Client: The target is the HTH-type transcriptional regulator MhqR from Methylobacterium dankookense: MRTWLRLLACSTLIENEIRSRLREQFNSTLPRFDLLAQLDKAEDGLVLSEASKLLMVSAGNVTAVVEKLLASRFITRQQSPSDRRVQIIRITEAGRATFRGMAEAHNRWIEELCADLSDSEVVTLMEHLNRLRSSVQERIAPR

The starting binder is a nanobody, numbered sequentially along its chain: QVQLQESGGGLVQAGGSLRLSCAASGNPYLRFLMGWYRQAPGKEREFVAAILLSGGTTYADSVKGRFTISRDNAKNTVYLQMNSLKPEDTAVYYCASGGFSYWGQGTQVTVSS

The two are predicted to dock like this:
Amino acid sequence: MRTWLRLLACSTLIENEIRSRLREQFNSTLPRFDLLAQLDKAEDGLVLSEASKLLMVSAGNVTAVVEKLLASRFITRQQSPSDRRVQIIRITEAGRATFRGMAEAHNRWIEELCADLSDSEVVTLMEHLNRLRSSVQERIAPR
Amino acid sequence: QVQLQESGGGLVQAGGSLRLSCAASGNPYLRFLMGWYRQAPGKEREFVAAILLSGGTTYADSVKGRFTISRDNAKNTVYLQMNSLKPEDTAVYYCASGGFSYWGQGTQVTVSS
Repeated sequence: MRTWLRLLACSTLIENEIRSRLREQFNSTLPRFDLLAQLDKAEDGLVLSEASKLLMVSAGNVTAVVEKLLASRFITRQQSPSDRRVQIIRITEAGRATFRGMAEAHNRWIEELCADLSDSEVVTLMEHLNRLRSSVQERIAPR
Repeated sequence: QVQLQESGGGLVQAGGSLRLSCAASGNPYLRFLMGWYRQAPGKEREFVAAILLSGGTTYADSVKGRFTISRDNAKNTVYLQMNSLKPEDTAVYYCASGGFSYWGQGTQVTVSS
């Protein structure tokens, strides 16, 4: 079906452009952006093993992502008080600032990339994408 | 491809005020998020404050309530208003942009007791 190939091409084009702009404008990457997003929502931080699971699909090297964010001082890492083998990571104020900057820029990039679609065309596309997602989810095994 | 020029540093007595400026030029995409770091002698650089192009702000806990970051987008300039200054605020202050990867030369702030 040509619809699938068109969807794949659009997704790939958008992802590649977002990746390029994160590198150029923020010296960052999608996995770093994703981890900061998760930590911004997590008031008490995340256990490092849980953060690794969240990034497993999108990052080839979770250790490298964490080490880069530590070096930039965008996150901190400390032992859990209840289990010294457990590491907890938390976002810093500098990390939160850069995440919020990237999130704001990302919204503007998507608006620009979709600029040729009218508001009604966007609504229709979202309806079709939601139905496609549901159809696929019903037919695949839980992961 | 962004040039950042700080100004406004100097010597001030404790309790006093100072206003830093950072004029930015070059790639406008590197100016979405701008901020200030500082570095005291023998210490690592520390985050002070940041401002989004939209005006949203973030502050380090040590400066909340005393420092105010602002920007004038028409002039491509970011300001740091520093009030109730303390000797521990003594540092070189750096303007930063581009995910805090690009830095100015810095301006010295010295707060005497």

Where do they meet?

Consultant: On a mostly helical surface. The binder's CDR1 reaches target Q25, CDR2 reaches R100 and E104, and CDR3 reaches N27 and F74. Several binder residues gather around target A97. All structures and binding changes here are computed, not measured. Each design is compared with the reference, the best so far.

Client: Is any binding benefit predicted from L52→G in CDR2?

Consultant: Yes, a predicted benefit, making this the reference. Leucine rests against target R100. Glycine gives that up, but binder S54 gains a backbone hydrogen bond to target E104. Removing bulk may let the loop settle closer.

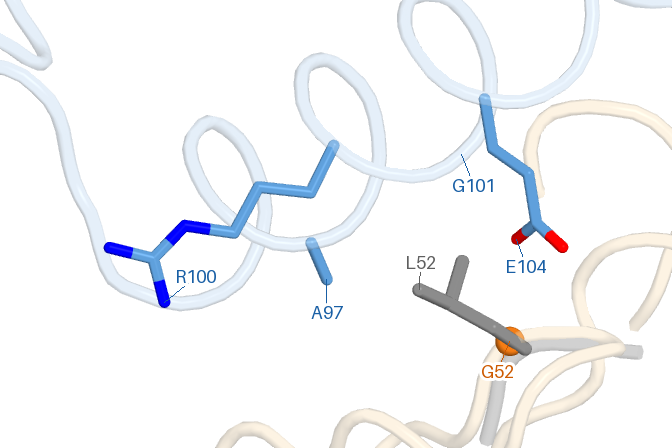
L52→G near target R100 and E104, with the old side chain gray, the new one orange and target residues blue. Throughout, dashed lines are the polar contacts of just the one model drawn; some don't hold up in repeat predictions, and the text doesn't count them.

Client: Should F32→N in CDR1 bind less well than the reference?

Consultant: No, it is predicted to bind far better, and is kept. Phenylalanine lies against target A105, whereas asparagine hydrogen-bonds to target Q25. Pairing amides probably suits this spot better than a large ring does.

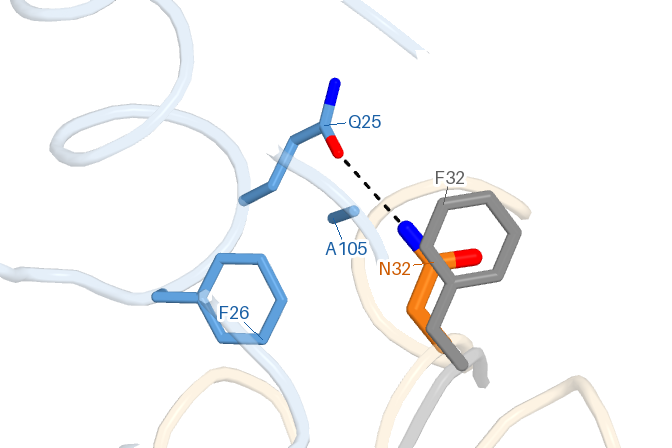
F32→N with target Q25, F26 and A105.

Client: Is G99→M in CDR3 expected to be better, worse or the same?

Consultant: Far worse, by prediction. Glycine just grazes target Q25, F26, F74 and T98. With methionine there is no reliable pose, which suggests too little room for a long side chain.

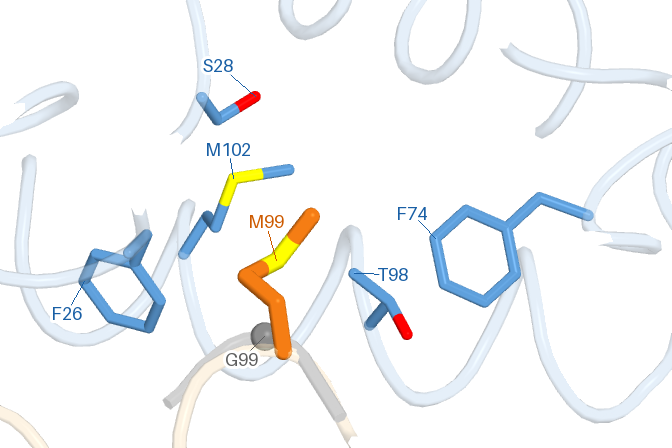
G99→M with target F26, F74 and T98.

Client: In deciding what to keep, should we expect L53→I in CDR2 to bind worse?

Consultant: No, it is predicted to be about the same, so leucine stays. Both hydrogen-bond to target E104 through the backbone and lean on target R108. Isoleucine adds packing against E104, while contacts elsewhere come and go. Similar hydrophobic side chains seem interchangeable here.

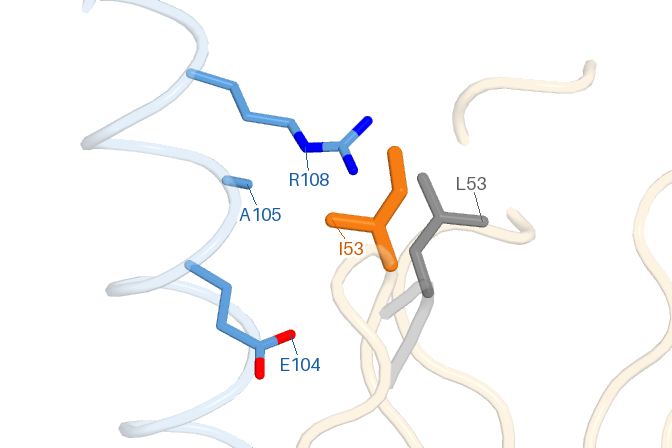
L53→I with target E104 and R108.

Client: Any predicted benefit from G98→L in CDR3?

Consultant: None. It's a large predicted liability. Glycine skims target Q25, F26 and N27, and the leucine design finds no convincing pose. Leucine may crowd the interface or distort the loop.

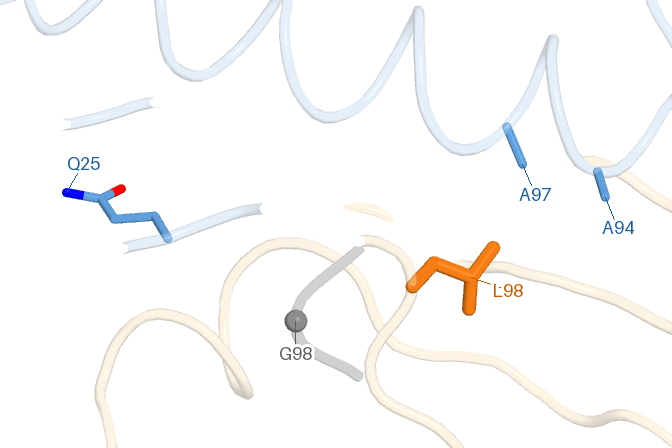
G98→L laid onto the earlier design's pose, with target Q25, A94 and A97.

Client: Does L30→V in CDR1 weaken predicted binding?

Consultant: Yes, it is expected to bind less well. Leucine packs against target Q25, while valine has no lasting contact with the target. It is probably too short to reach.

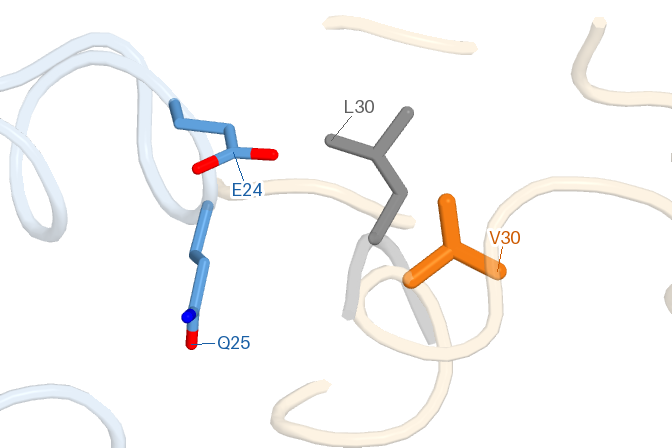
L30→V with target E24 and Q25.

Client: Is Y29→R in CDR1 predicted to be better, worse or the same?

Consultant: Better in the model, and it becomes the reference. Arginine keeps tyrosine's packing against target Q25 and adds a salt bridge to target E24. Its long stem and positive tip appear to serve both neighbours.

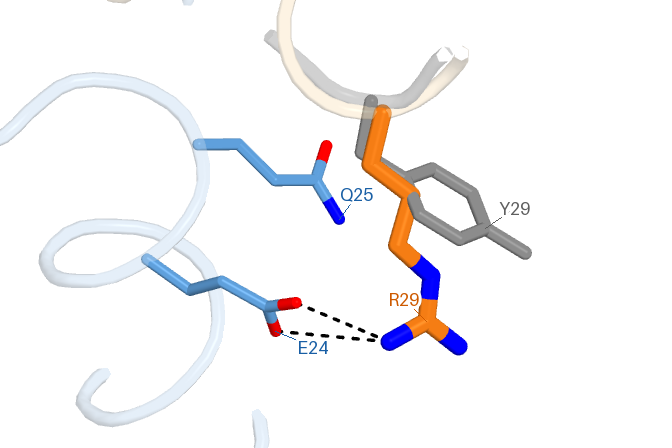
Y29→R with target E24 and Q25.

Client: Should we expect S101→A in CDR3 to bind worse than the reference?

Consultant: Yes, it is predicted to be far worse. Serine hydrogen-bonds to target N27, which alanine can only touch, and binder L33 also loses its packing against target A97. The hydroxyl likely helps anchor the binder.

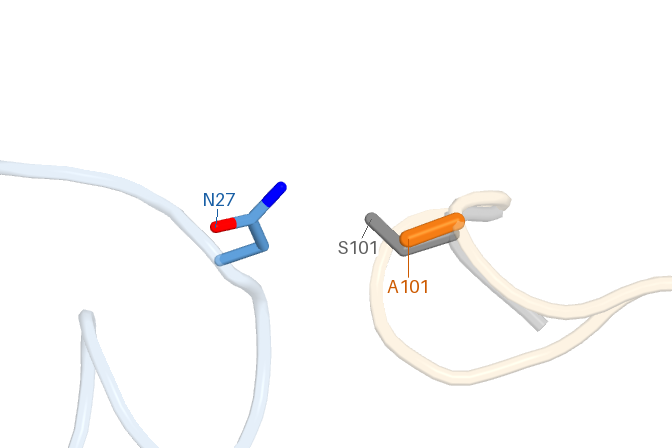
S101→A with target N27.

Client: Does the model show any benefit from L33→V in CDR1?

Consultant: None, it's a predicted liability. Leucine sits against target A97 and T98, but valine only brushes F26, A97 and G101. New packing by binder N32 and F100 apparently cannot make up for the shorter reach.

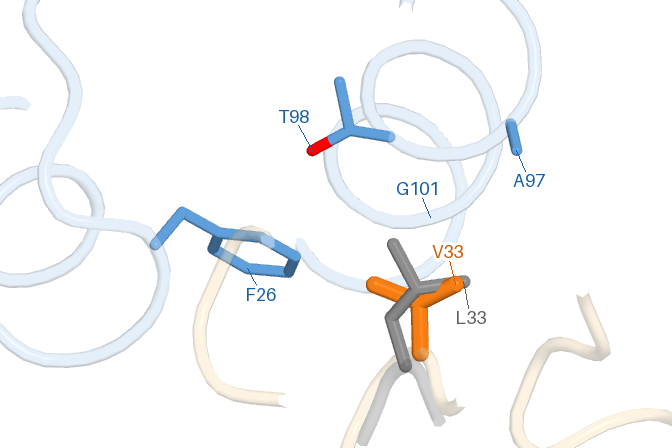
L33→V with target F26, A97, T98 and G101.

Client: Should G99→F in CDR3 bind less well?

Consultant: Yes, far less well, by prediction. Target F26 and F74 might look like partners for a ring, but glycine's light contacts give way to no dependable pose. As with methionine, space is the likely problem.

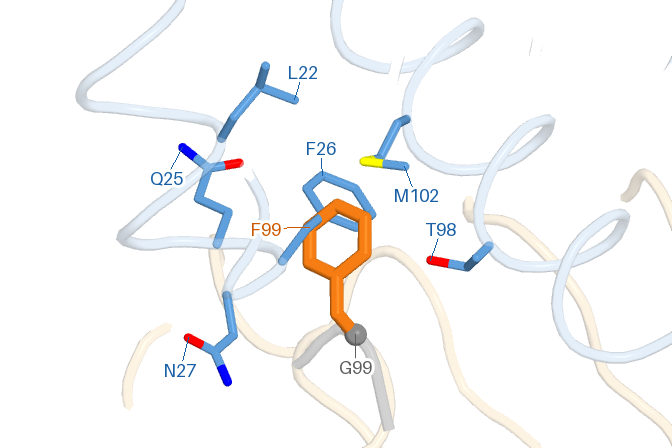
G99→F laid onto the earlier design's pose, with target Q25, F26 and T98.

Client: Is L53→T in CDR2 computed to be better, worse or the same?

Consultant: Far worse, as modelled. The backbone bond to target E104 survives, but binder L33, E44 and T58 lose packing against target A97, R73 and E93, respectively. The local contacts don't explain this. Since isoleucine is tolerated, a larger hydrophobic side chain may help seat the binder.

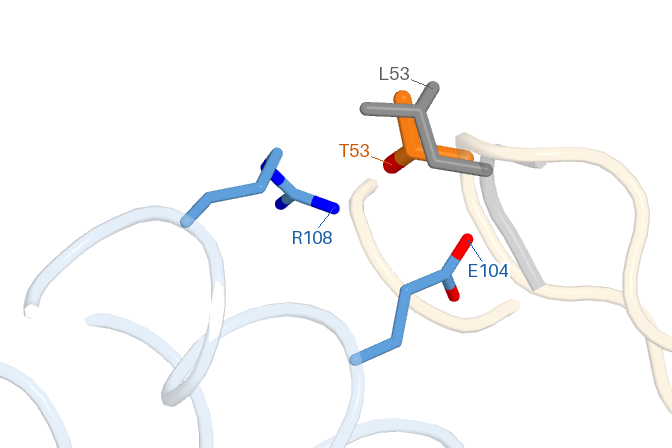
L53→T with target E104 and R108.

Client: Should we expect G52→T/S54→G in CDR2 to bind worse?

Consultant: No, it is predicted to bind better, and the pair is carried forward. Where G52 hardly meets target E104, threonine hydrogen-bonds to it. Position 54 loses its side-chain bond to E104 but keeps the backbone one. The hydroxyl may be better placed at 52, though neither edit can be credited alone.

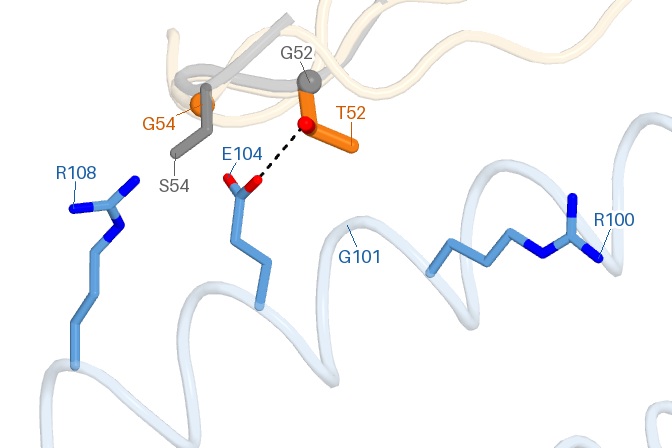
G52→T/S54→G with target R100, E104 and R108.

Client: Any predicted gain from G54→A in that loop?

Consultant: No benefit and no harm is predicted, so glycine stays. The backbone bond to target E104 holds, and both alanine and binder T52 gain packing against it. Binder R29 loses its salt bridge to target E24, perhaps cancelling the gain.

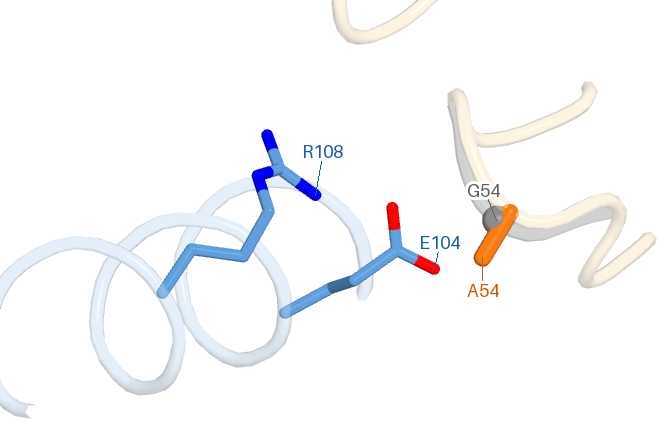
G54→A with target E104 and R108.

Client: Is G56→L in CDR2 expected to bind less well?

Consultant: No, about as well in the model, and glycine is retained. It makes no steady contact, whereas leucine rests on target R100, which also gains contacts with binder T52 and T58. Those additions bring no evident advantage.

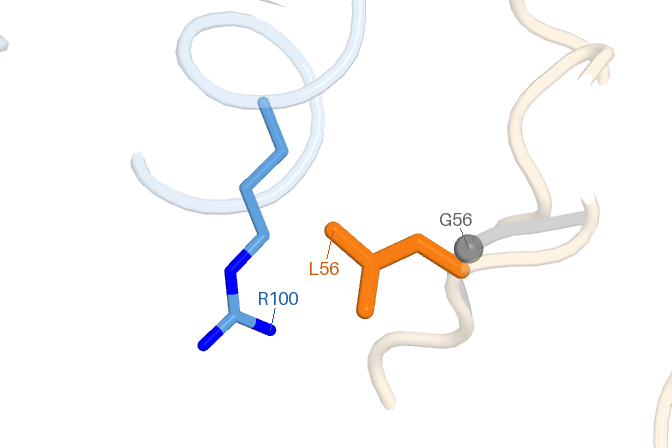
G56→L with target R100.

Client: Is T57→S in CDR2 predicted to be better, worse or the same?

Consultant: About the same by prediction, leaving the reference unchanged. Threonine scarcely reaches target R100, and serine makes no consistent contact, so there is probably little to lose.

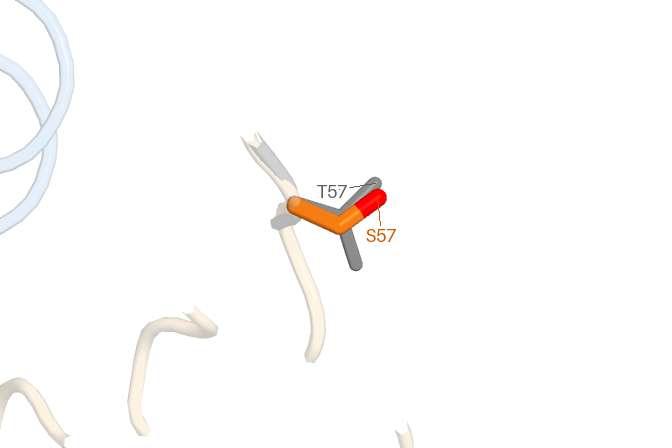
T57→S, with no target residue close enough to be drawn.

Client: Should we expect T52→S/G99→E, in CDR2 and CDR3, to bind worse?

Consultant: Yes, far worse than the reference, as modelled. Serine keeps the hydrogen bond to target E104, and glutamate presses on target F74, which glycine only grazes. Binder L53 loses its backbone bond to E104, and L33 and T58 lose packing. A bulky charge at 99 is the likelier cause, given methionine and phenylalanine there, but the edits are not separated.

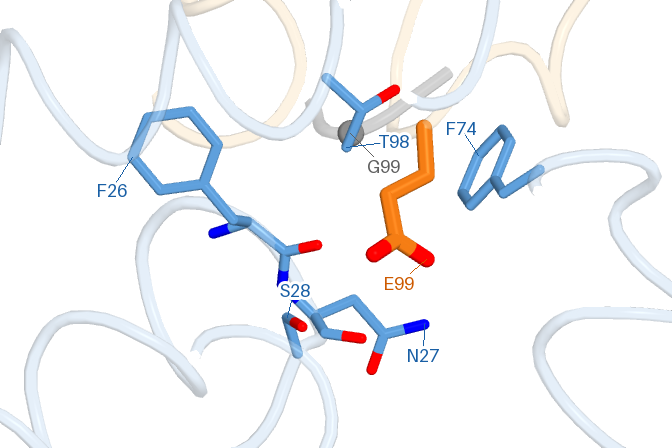
G99→E with target F26, N27, F74 and T98.

Client: Which design is best overall?

Consultant: The one carrying Y29→R/F32→N/L52→T/S54→G, predicted with a confident interface to bind far better than the start: QVQLQESGGGLVQAGGSLRLSCAASGNPRLRNLMGWYRQAPGKEREFVAAITLGGGTTYADSVKGRFTISRDNAKNTVYLQMNSLKPEDTAVYYCASGGFSYWGQGTQVTVSS

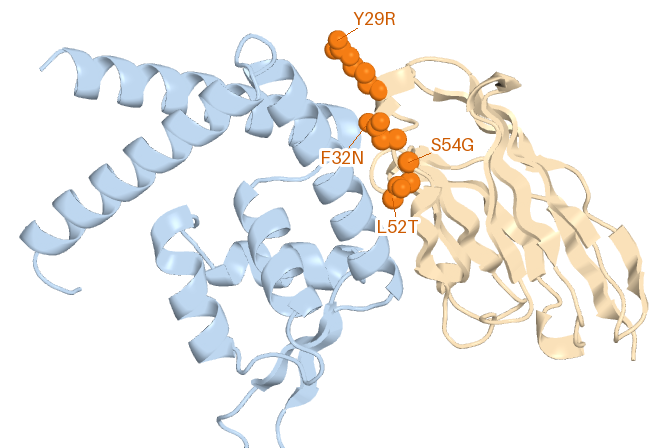
The final complex, with the target pale blue, the binder pale orange and side chains that differ from the start as orange spheres.

Client: What does this target want from a binder?

Consultant: The predictions favor well-placed polar partners: binder R29 for target E24, N32 for Q25 and S101 for N27. Target E104 is best met by T52 together with the backbone of L53 and G54. They also favor leucine's reach at binder 30 and 33, and leucine or isoleucine at 53.

Binder F47, T58 and F100 pack around target A97, and E44 forms a salt bridge with target R73, though no edit tests these. Binder 56 and 57 look tolerant.

The predictions argue against bulk in place of binder G98 or G99, large hydrophobic side chains at 32 or 52, valine at 30 or 33, threonine at 53, and losing the hydroxyl at 101.